# Mutating a nanobody against a YlxR domain-containing protein

The target is a YlxR domain-containing protein from Chloroflexota: MVKTQIPRPRHIPQRTCVACGGKKPKRELVRIIRTASGAAEVDPTGKRSGRGAYFCKAQACWESGLRRDRLEHVLRTKIGPENRQHLLEYGGGFTDGREREFEGAEGEAR

The starting nanobody, numbered sequentially rather than by an antibody scheme: QVQLQESGGGLVQAGGSLRLSCAASGNIFRLYIMGWYRQAPGKEREFVAAITYYGSTNYADSVKGRFTISRDNAKNTVYLQMNSLKPEDTAVYYCASFRRKYWGQGTQVTVSS

Modelled complex:
């Protein structure tokens, strides 16, 4: 295909998932920020101040991304076990599609 | 609903081992992540270990290398193998469902010096 110069209707900021490396529109990702105390917290609105990182809305990305120190590297902070546990439990709410294939679609992950 | 029943607690000498079990029943989404917590007298309940349905684990620093969490998904049962036990491991150990919505009644672990 020849290079195409088509104006896009609206530029949607893209970010990279720390776990899978996929680039997606920011709204398709969940932001995790480093707080002033050095903790990592979910930022549901994406508007909180602080260094941020992103995961897909997919259980697998949260599980794999929290297994290693990738999130710690991006946020430049240490994530203690209890902090890591709360994040893992948050990401556990994004079903990996196996449930949907087995029981039918229930809509978006919560 | 989820029901959780711990077992395997008891009295053991320091340096000994115990294996805790948590039999779970209920909605599989409530069992995606299962965890162990403990509460010593006069202290807040604290995180010990957790495991996902797919086997990813997370451990408190105080138990890493000594405790191993595992699960048998066919039996909906989660285990905590506790080795090299210390008196500071003395506590009531609780099993908790995903996001700690449901708790077992607890099992006492006492480690004598």
């Amino acid at each position: 295909m020849v290079k195409t110069q088509i104006p896009r209707p609206r530029h949607i900021p893209q970010r990279t998932c720390v776990a899978c490396g996929g680039k997606k529109p920011k709204r398709e990702l969940v932001r995790i920020i480093r707080t002033a105390s050095g903790a990592a917290e979910v930022d549901p609105t994406g508007k909180r101040s602080g260094r941020g990182a992103y995961f897909c809305k997919a259980q697998a990305c949260w599980e794999s991304g929290l297994r290693r120190d990738r999130l710690e590297h991006v946020l430049r902070t240490k994530i203690g076990p209890e902090n890591r546990q709360h994040l893992l439990e948050y990401g556990g709410g994004f079903t990996d599609g196996r449930e949907r294939e087995f029981e039918g679609a229930e809509g978006e992950a919560r | 609903q989820v029901q959780l029943q711990e077992s395997g607690g008891g009295l053991v000498q320091a340096g000994g081992s115990l294996r805790l079990s948590c039999a779970a029943s209920g909605n599989i989404f409530r069992l995606y992540i299962m965890g162990w917590y403990r509460q010593a007298p006069g202290k807040e309940r604290e995180f010990v270990a957790a495991i996902t349905y797919y086997g990813s684990t997370n451990y408190a620093d105080s138990v890493k290398g000594r405790f191993t969490i595992s699960r048998d998904n066919a039996k909906n049962t989660v285990y905590l193998q506790m080795n090299s036990l210390k008196p500071e491991d003395t506590a009531v150990y609780y099993c908790a469902s995903f996001r700690r919505k449901y708790w077992g009644q607890g099992t006492q672990v006492t480690v004598s010096s």

None of these binders has been made or assayed; all structures and outcomes are predictions.

## Tyr54 to Lys, Thr57 to Ser

This design is superior to the start by the score and becomes the baseline. In CDR2, Lys54 rests against target Glu63 as the tyrosine did, while Ser57 loses a backbone hydrogen bond to target Arg84. Binder Ile28 gains contact with target Phe102. Lysine may suit the glutamate, but it also approaches the positive target Arg98, so the contacts give no clean explanation.

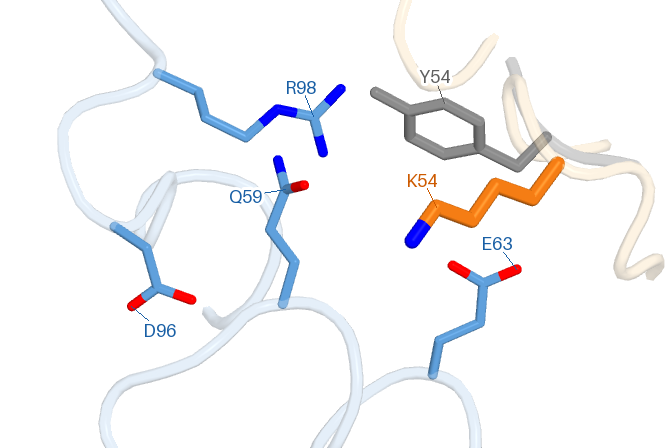
Tyr54 to Lys near target Glu63 and Arg98, with the old side chain gray, the new one orange and target residues blue. Throughout, dashed lines are the polar contacts of just the one model drawn; only those that persist from model to model count as bonds in the text.

## Phe29 to Leu, Tyr53 to Met, Ser56 to Gln, Ser57 to Thr

Together these mutations are predicted to be advantageous, and all carry forward. Binder Ser56 hydrogen-bonded to the side chain of target Glu63; in a shifted pose, the longer Gln56 bonds to its backbone and reaches target Arg67. That reach may help, though it is not tested alone. Binder Leu29 keeps contact with target Phe102 but not Thr95, and binder Ile28 leaves Phe102. Neither Met53 nor the restored Thr57 steadily engages the target.

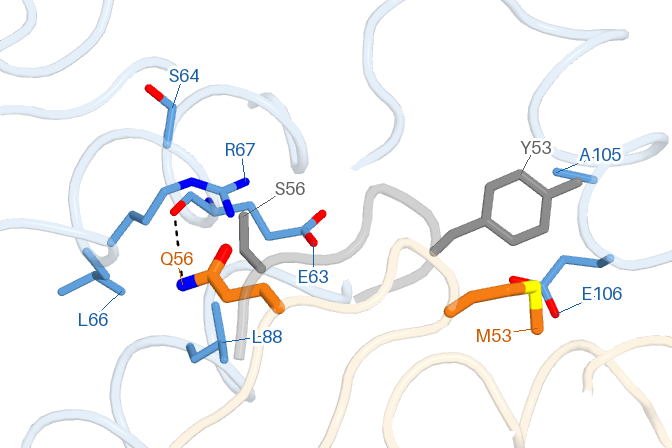
Ser56 to Gln and Tyr53 to Met, with target Glu63, Arg67 and Leu88.

## Ile33 to Tyr, Thr52 to His, Lys54 to Tyr

The result is far inferior by the score, and the baseline stands. There, binder Ile33 lies against target Leu88 and Glu89, while binder Thr52 hydrogen-bonds to target Glu63 with Lys54 alongside. Larger rings could crowd this patch, but the variant cannot be placed reliably, so its contacts are unknown.

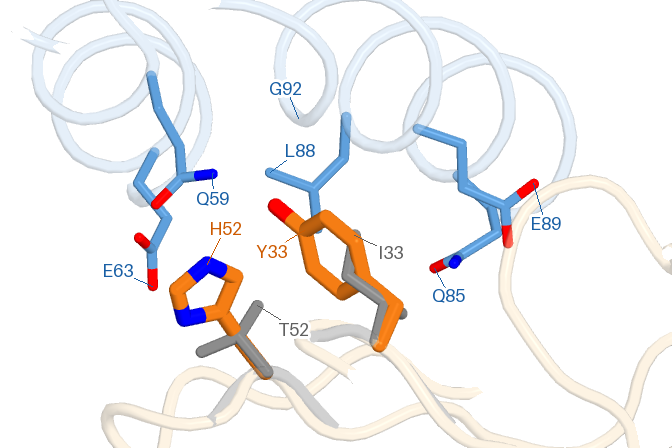
Ile33 to Tyr and Thr52 to His, overlaid on the baseline pose near target Glu63 and Leu88.

## Phe98 to Leu, Arg99 to Ser, Arg100 to Lys

These CDR3 changes are predicted to be severely damaging. In the baseline all three residues meet target Glu89: Phe98 by packing, Arg99 by also bonding to its backbone, and Arg100 through a salt bridge. Lysine preserves the charge, but shortening these side chains together may loosen the arrangement. No dependable pose emerges.

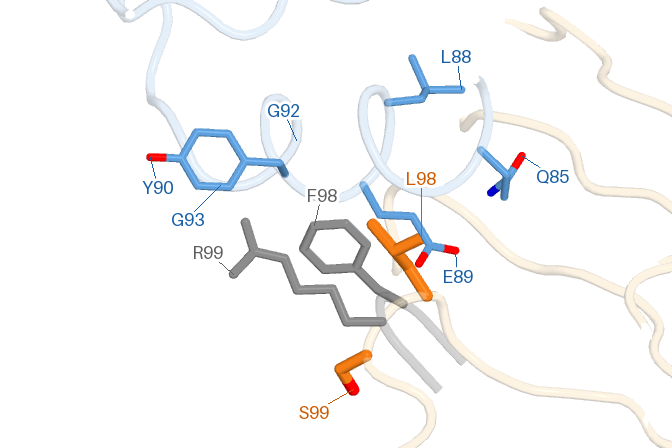
Phe98 to Leu and Arg99 to Ser, overlaid on the baseline pose near target Glu89 and Tyr90.

## Tyr32 to Leu, Ile33 to Val, Ala50 to Val, Tyr59 to Leu

By the score, this design is far inferior, and its placement is uncertain. Leucine cannot reproduce the hydrogen bond from binder Tyr32 to target Glu63, and valine offers target Leu88 less surface. Binder Ala50 and Tyr59 only graze the target, making the CDR1 pair the likelier cause.

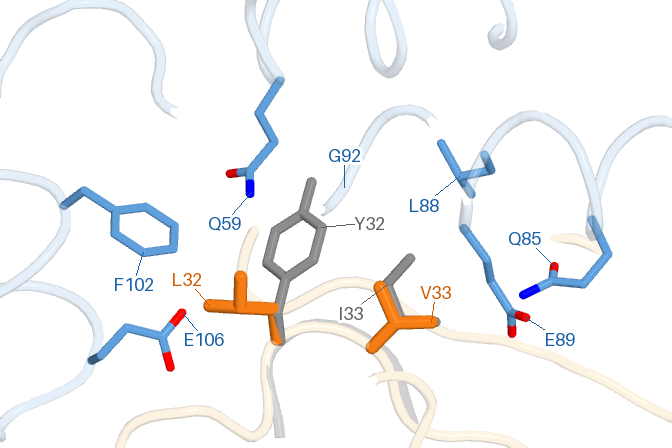
Tyr32 to Leu and Ile33 to Val, overlaid on the baseline pose near target Gln59 and Leu88.

## Ile28 to Phe, Ile33 to Phe, Phe98 to Met

This combination is predicted to be strongly damaging. Binder Phe33 retains the isoleucine's partners, but the pose shifts and Met98 leaves target Glu89 and Gly92 for Glu103. Binder position 28 trades packing on target Gly107 for a glancing contact with Gly104. Binder Arg99 loses its bond to the target Tyr90 backbone, and a new one from binder Tyr37 to target Glu89 apparently cannot compensate.

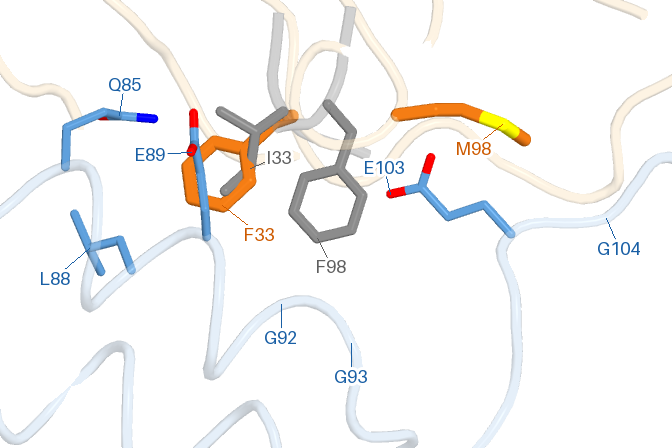
Ile33 to Phe and Phe98 to Met, with target Leu88, Glu89 and Glu103.

## Ile33 to Val, Tyr59 to Trp, Phe98 to Asn

The design is far inferior to the baseline by the score. Binder Val33 and Trp59 only brush the target, and Asn98 finds no steady partner. As the pose moves, binder Arg99 loses its bonds to the backbone of target Glu89 and Tyr90. These losses seem to outweigh new contacts from binder Phe47 to target Pro81 and binder Arg100 to target His86.

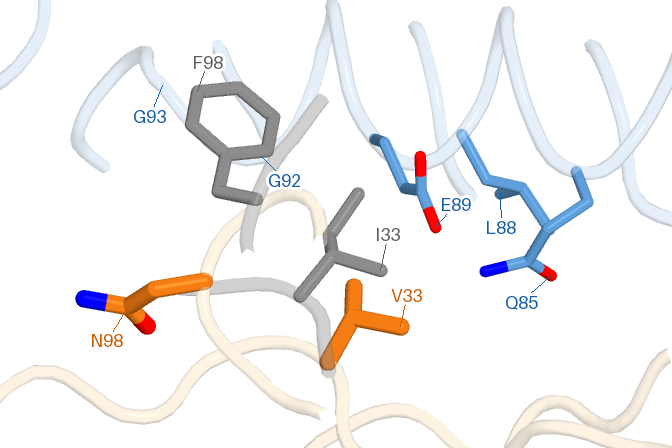
Ile33 to Val and Phe98 to Asn, with target Gln85, Leu88 and Glu89.

## Leu29 to Ile, Ile33 to Ser, Phe98 to Ala, Arg100 to Lys

These mutations are predicted to be very damaging, leaving no trustworthy pose. Serine and alanine remove much of the nonpolar surface that covered target Leu88, Glu89 and Gly92. The altered shape beside target Phe102 and the shorter salt-bridge partner for Glu89 could also contribute.

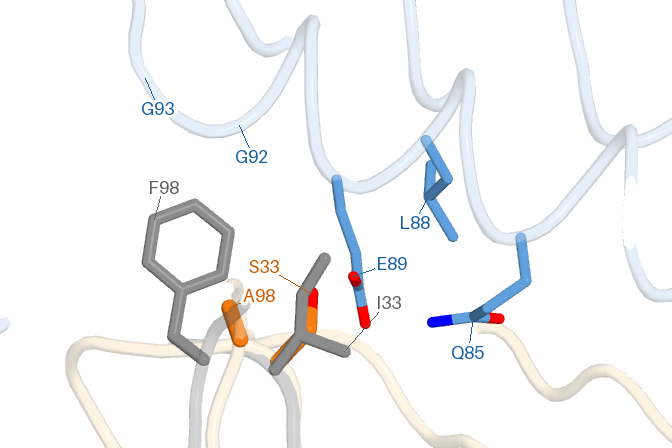
Ile33 to Ser and Phe98 to Ala, overlaid on the baseline pose near target Leu88 and Gly92.

## Ile33 to Val, Phe98 to Lys

The pair is far inferior by the score. Lysine might look a natural partner for target Glu89, which both original residues touch, yet no reliable complex is predicted. Any charge benefit presumably falls short of the packing given up.

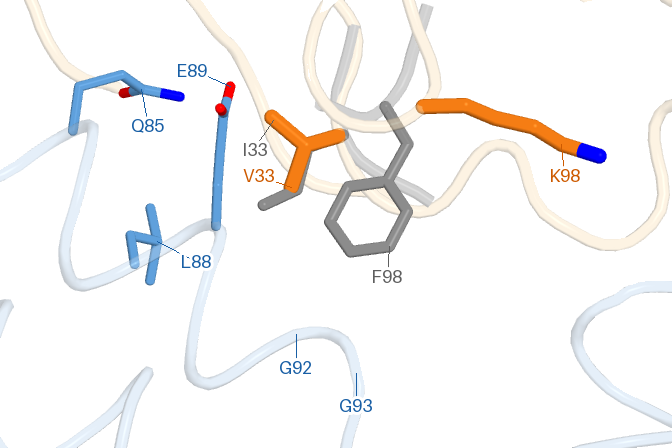
Ile33 to Val and Phe98 to Lys, overlaid on the baseline pose near target Leu88 and Glu89.

## Lys54 to Tyr, Phe98 to Gly, Arg99 to Gln

This design is superior by the score and becomes the new baseline. The restored Tyr54 still lies on target Glu63, and its backbone now bonds to target Arg67. Gly98 has no steady contact, while Gln99 keeps the packing on target Glu89 without arginine's hydrogen bonds.

The pose shifts: binder Ile33 leaves Glu89, and framework Tyr37 bonds to it. Binder Gln56 exchanges packing on Glu63 for hydrogen bonds to that side chain and the Arg67 backbone. Glycine may let the nanobody settle differently, though no mutation is isolated. In this setting, Phe98 is dispensable.

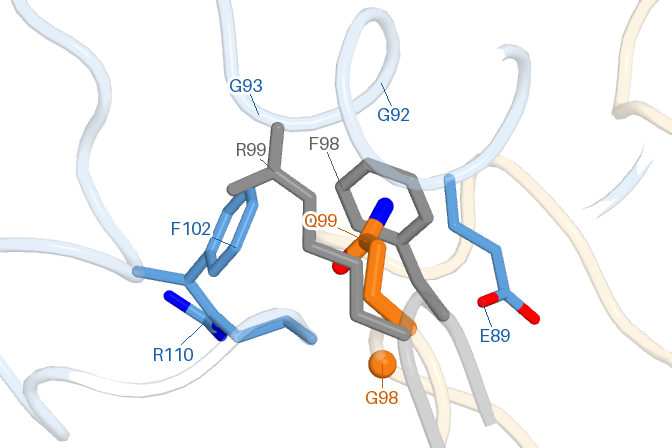
Arg99 to Gln and Phe98 to Gly near target Glu89 and Gly92, with the old binder overlaid on the new pose.

## Gly98 to Glu, Arg100 to Gly

Against the new baseline, this pair is predicted to be severely damaging. It removes the salt bridge from binder Arg100 to target Glu89 and adds a negative charge nearby. Repulsion is plausible, although the pose is too uncertain to show it.

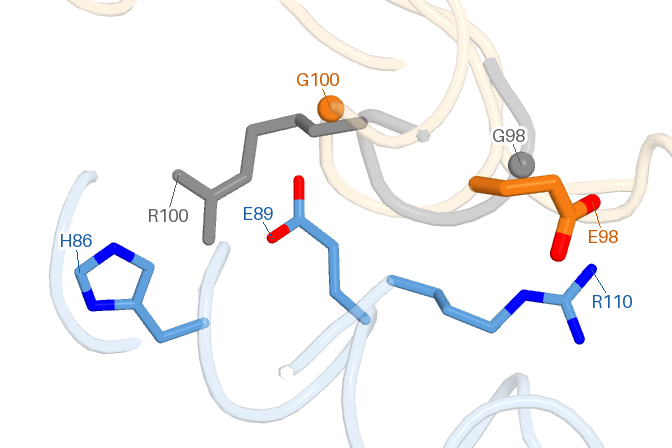
Arg100 to Gly and Gly98 to Glu, overlaid on the baseline pose near target His86 and Glu89.

## Ile33 to Ser, Tyr54 to Phe, Gly55 to Ala

By the score the variant is far inferior, and it has no dependable placement. Serine is a poor substitute for binder Ile33 against the hydrophobic target Leu88. Phenylalanine could in principle keep the backbone bond of Tyr54 to target Arg67, but replacing the adjacent glycine may strain the loop.

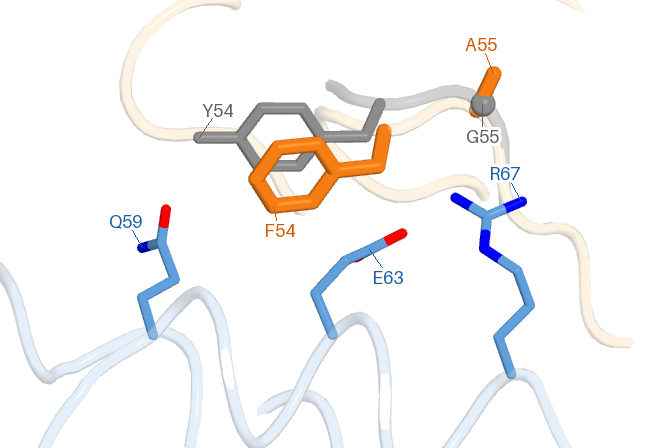
Tyr54 to Phe and Gly55 to Ala, overlaid on the baseline pose near target Glu63 and Arg67.

## Arg30 to Tyr, Gly55 to Pro, Arg100 to Lys

This set is predicted to be highly damaging. Tyrosine removes a positive charge beside target Glu101, proline restricts the CDR2 backbone near target Arg67, and lysine offers target Glu89 a different bonding geometry. Without a reliable pose, these explanations remain conjecture.

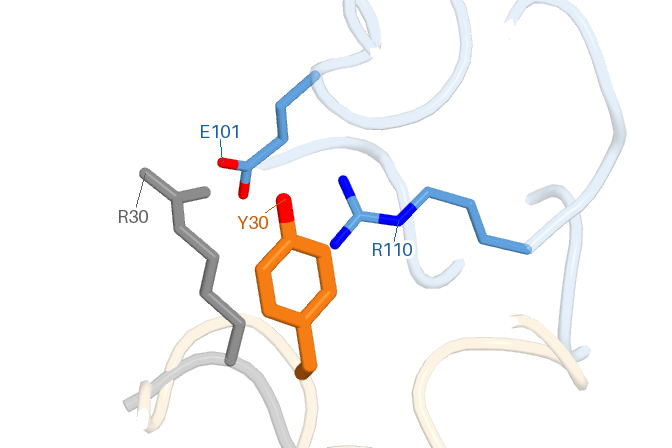
Arg30 to Tyr, overlaid on the baseline pose near target Glu101 and Arg110.

## Tyr32 to Met, Tyr54 to Gly, Gly55 to Leu

The outcome is far inferior by the score. Binder Met32 still touches target Gln59 but loses the tyrosine's packing on Gly92 and hydrogen bond to Glu63. Binder Gly54 and Leu55 only skim Glu63, and Gln56 loses its bond to that side chain. Weakening the network around this glutamate is the likely cost.

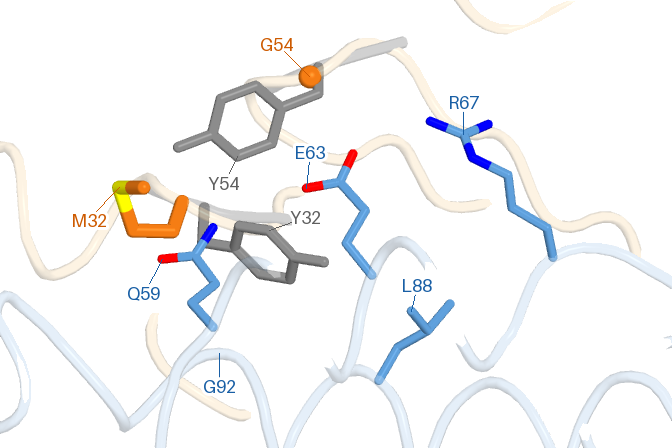
Tyr32 to Met and Tyr54 to Gly, with target Gln59, Glu63 and Arg67.

## Arg30 to Pro, Tyr32 to His, Tyr54 to Asn, Gly98 to His

Taken together, these are predicted to be strongly damaging. Binder His98 gains packing on target Glu89 and Gly92 and a bond to the Glu89 backbone. However, binder Pro30 leaves target Glu101, His32 touches only target Gly92, and Asn54 hardly engages. Binder Gln56 loses bonds to target Glu63 and Arg67, and binder Arg100 stops packing on Glu89. The local gain apparently cannot offset such widespread losses.

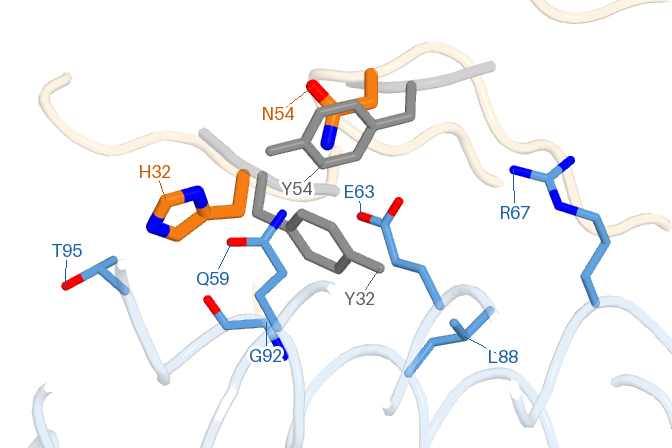
Tyr32 to His and Tyr54 to Asn, with target Gln59, Glu63 and Gly92.

## Ile33 to Trp, Tyr54 to Trp, Asn58 to Lys, Gly98 to Tyr

This design is far inferior by the score and cannot be positioned with confidence. The added bulk may not fit against the target's helices. Lysine is also unlikely to reproduce the hydrogen bonds from binder Asn58 to target Gln85 and the Pro81 backbone.

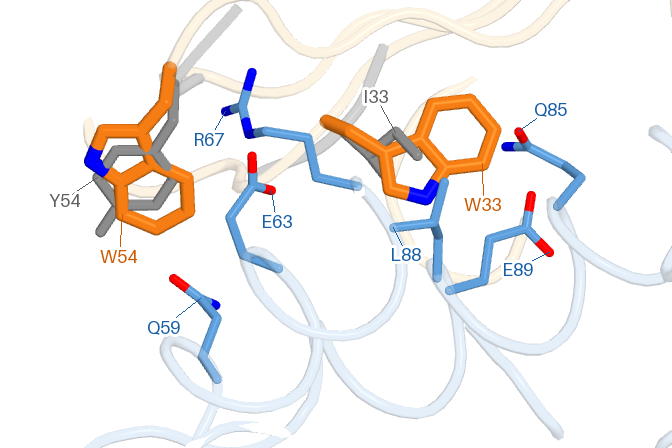
Tyr54 to Trp and Ile33 to Trp, overlaid on the baseline pose near target Glu63 and Leu88.

## Gln56 to Asp, Asn58 to Trp

These CDR2 mutations are predicted to be severely damaging, with no credible pose. Binder Gln56 links target Glu63, Arg67 and Arg84; aspartate is shorter, lacks the amide donor and could repel Glu63. Tryptophan puts a large ring where a compact amide fitted among target Pro81, Arg84 and Gln85.

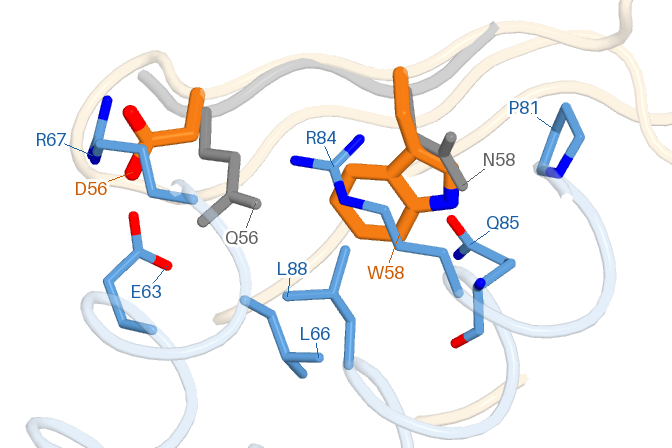
Gln56 to Asp and Asn58 to Trp, overlaid on the baseline pose near target Glu63, Pro81 and Arg84.

## The best design and what the target wants

The best design is the baseline established by Lys54 to Tyr, Phe98 to Gly and Arg99 to Gln: QVQLQESGGGLVQAGGSLRLSCAASGNILRLYIMGWYRQAPGKEREFVAAITMYGQTNYADSVKGRFTISRDNAKNTVYLQMNSLKPEDTAVYYCASGQRKYWGQGTQVTVSS

It is far superior to the start by the score, with a confidently predicted interface. Its net mutations are Phe29 to Leu, Tyr53 to Met, Ser56 to Gln, Phe98 to Gly and Arg99 to Gln.

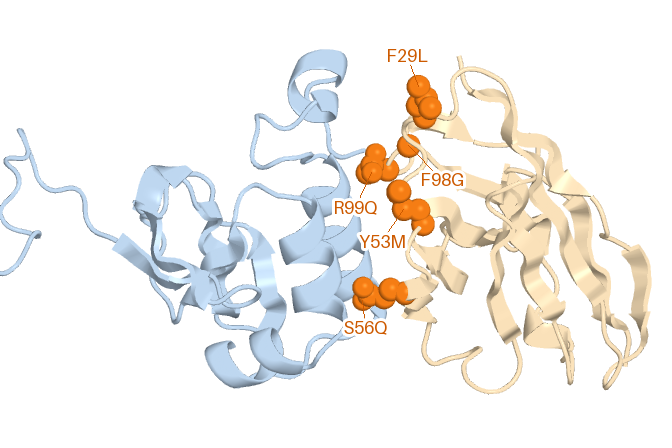
The final complex, with the target pale blue, the binder pale orange and side chains that differ from the start as orange spheres.

The predictions favor surrounding target Glu63 with hydrogen-bond donors, here binder Tyr32, Thr52 and the long amide of Gln56, with Tyr54 packed alongside. They favor binder Ile33 against target Leu88, and the compact Asn58 and aromatic Phe47 against target Pro81 and Gln85. Target Glu89 takes a salt bridge from binder Arg100 and a hydrogen bond from Tyr37, while binder Lys101 pairs with target Glu106. Binder position 98 can be as small as glycine when accompanied by Gln99 and Tyr54.

They disfavor resizing binder Ile33, replacing Tyr32, Gly55, Asn58 or Arg100, and placing acidic side chains near the target's glutamates. Because every design changes several residues, these preferences are inferred from combinations.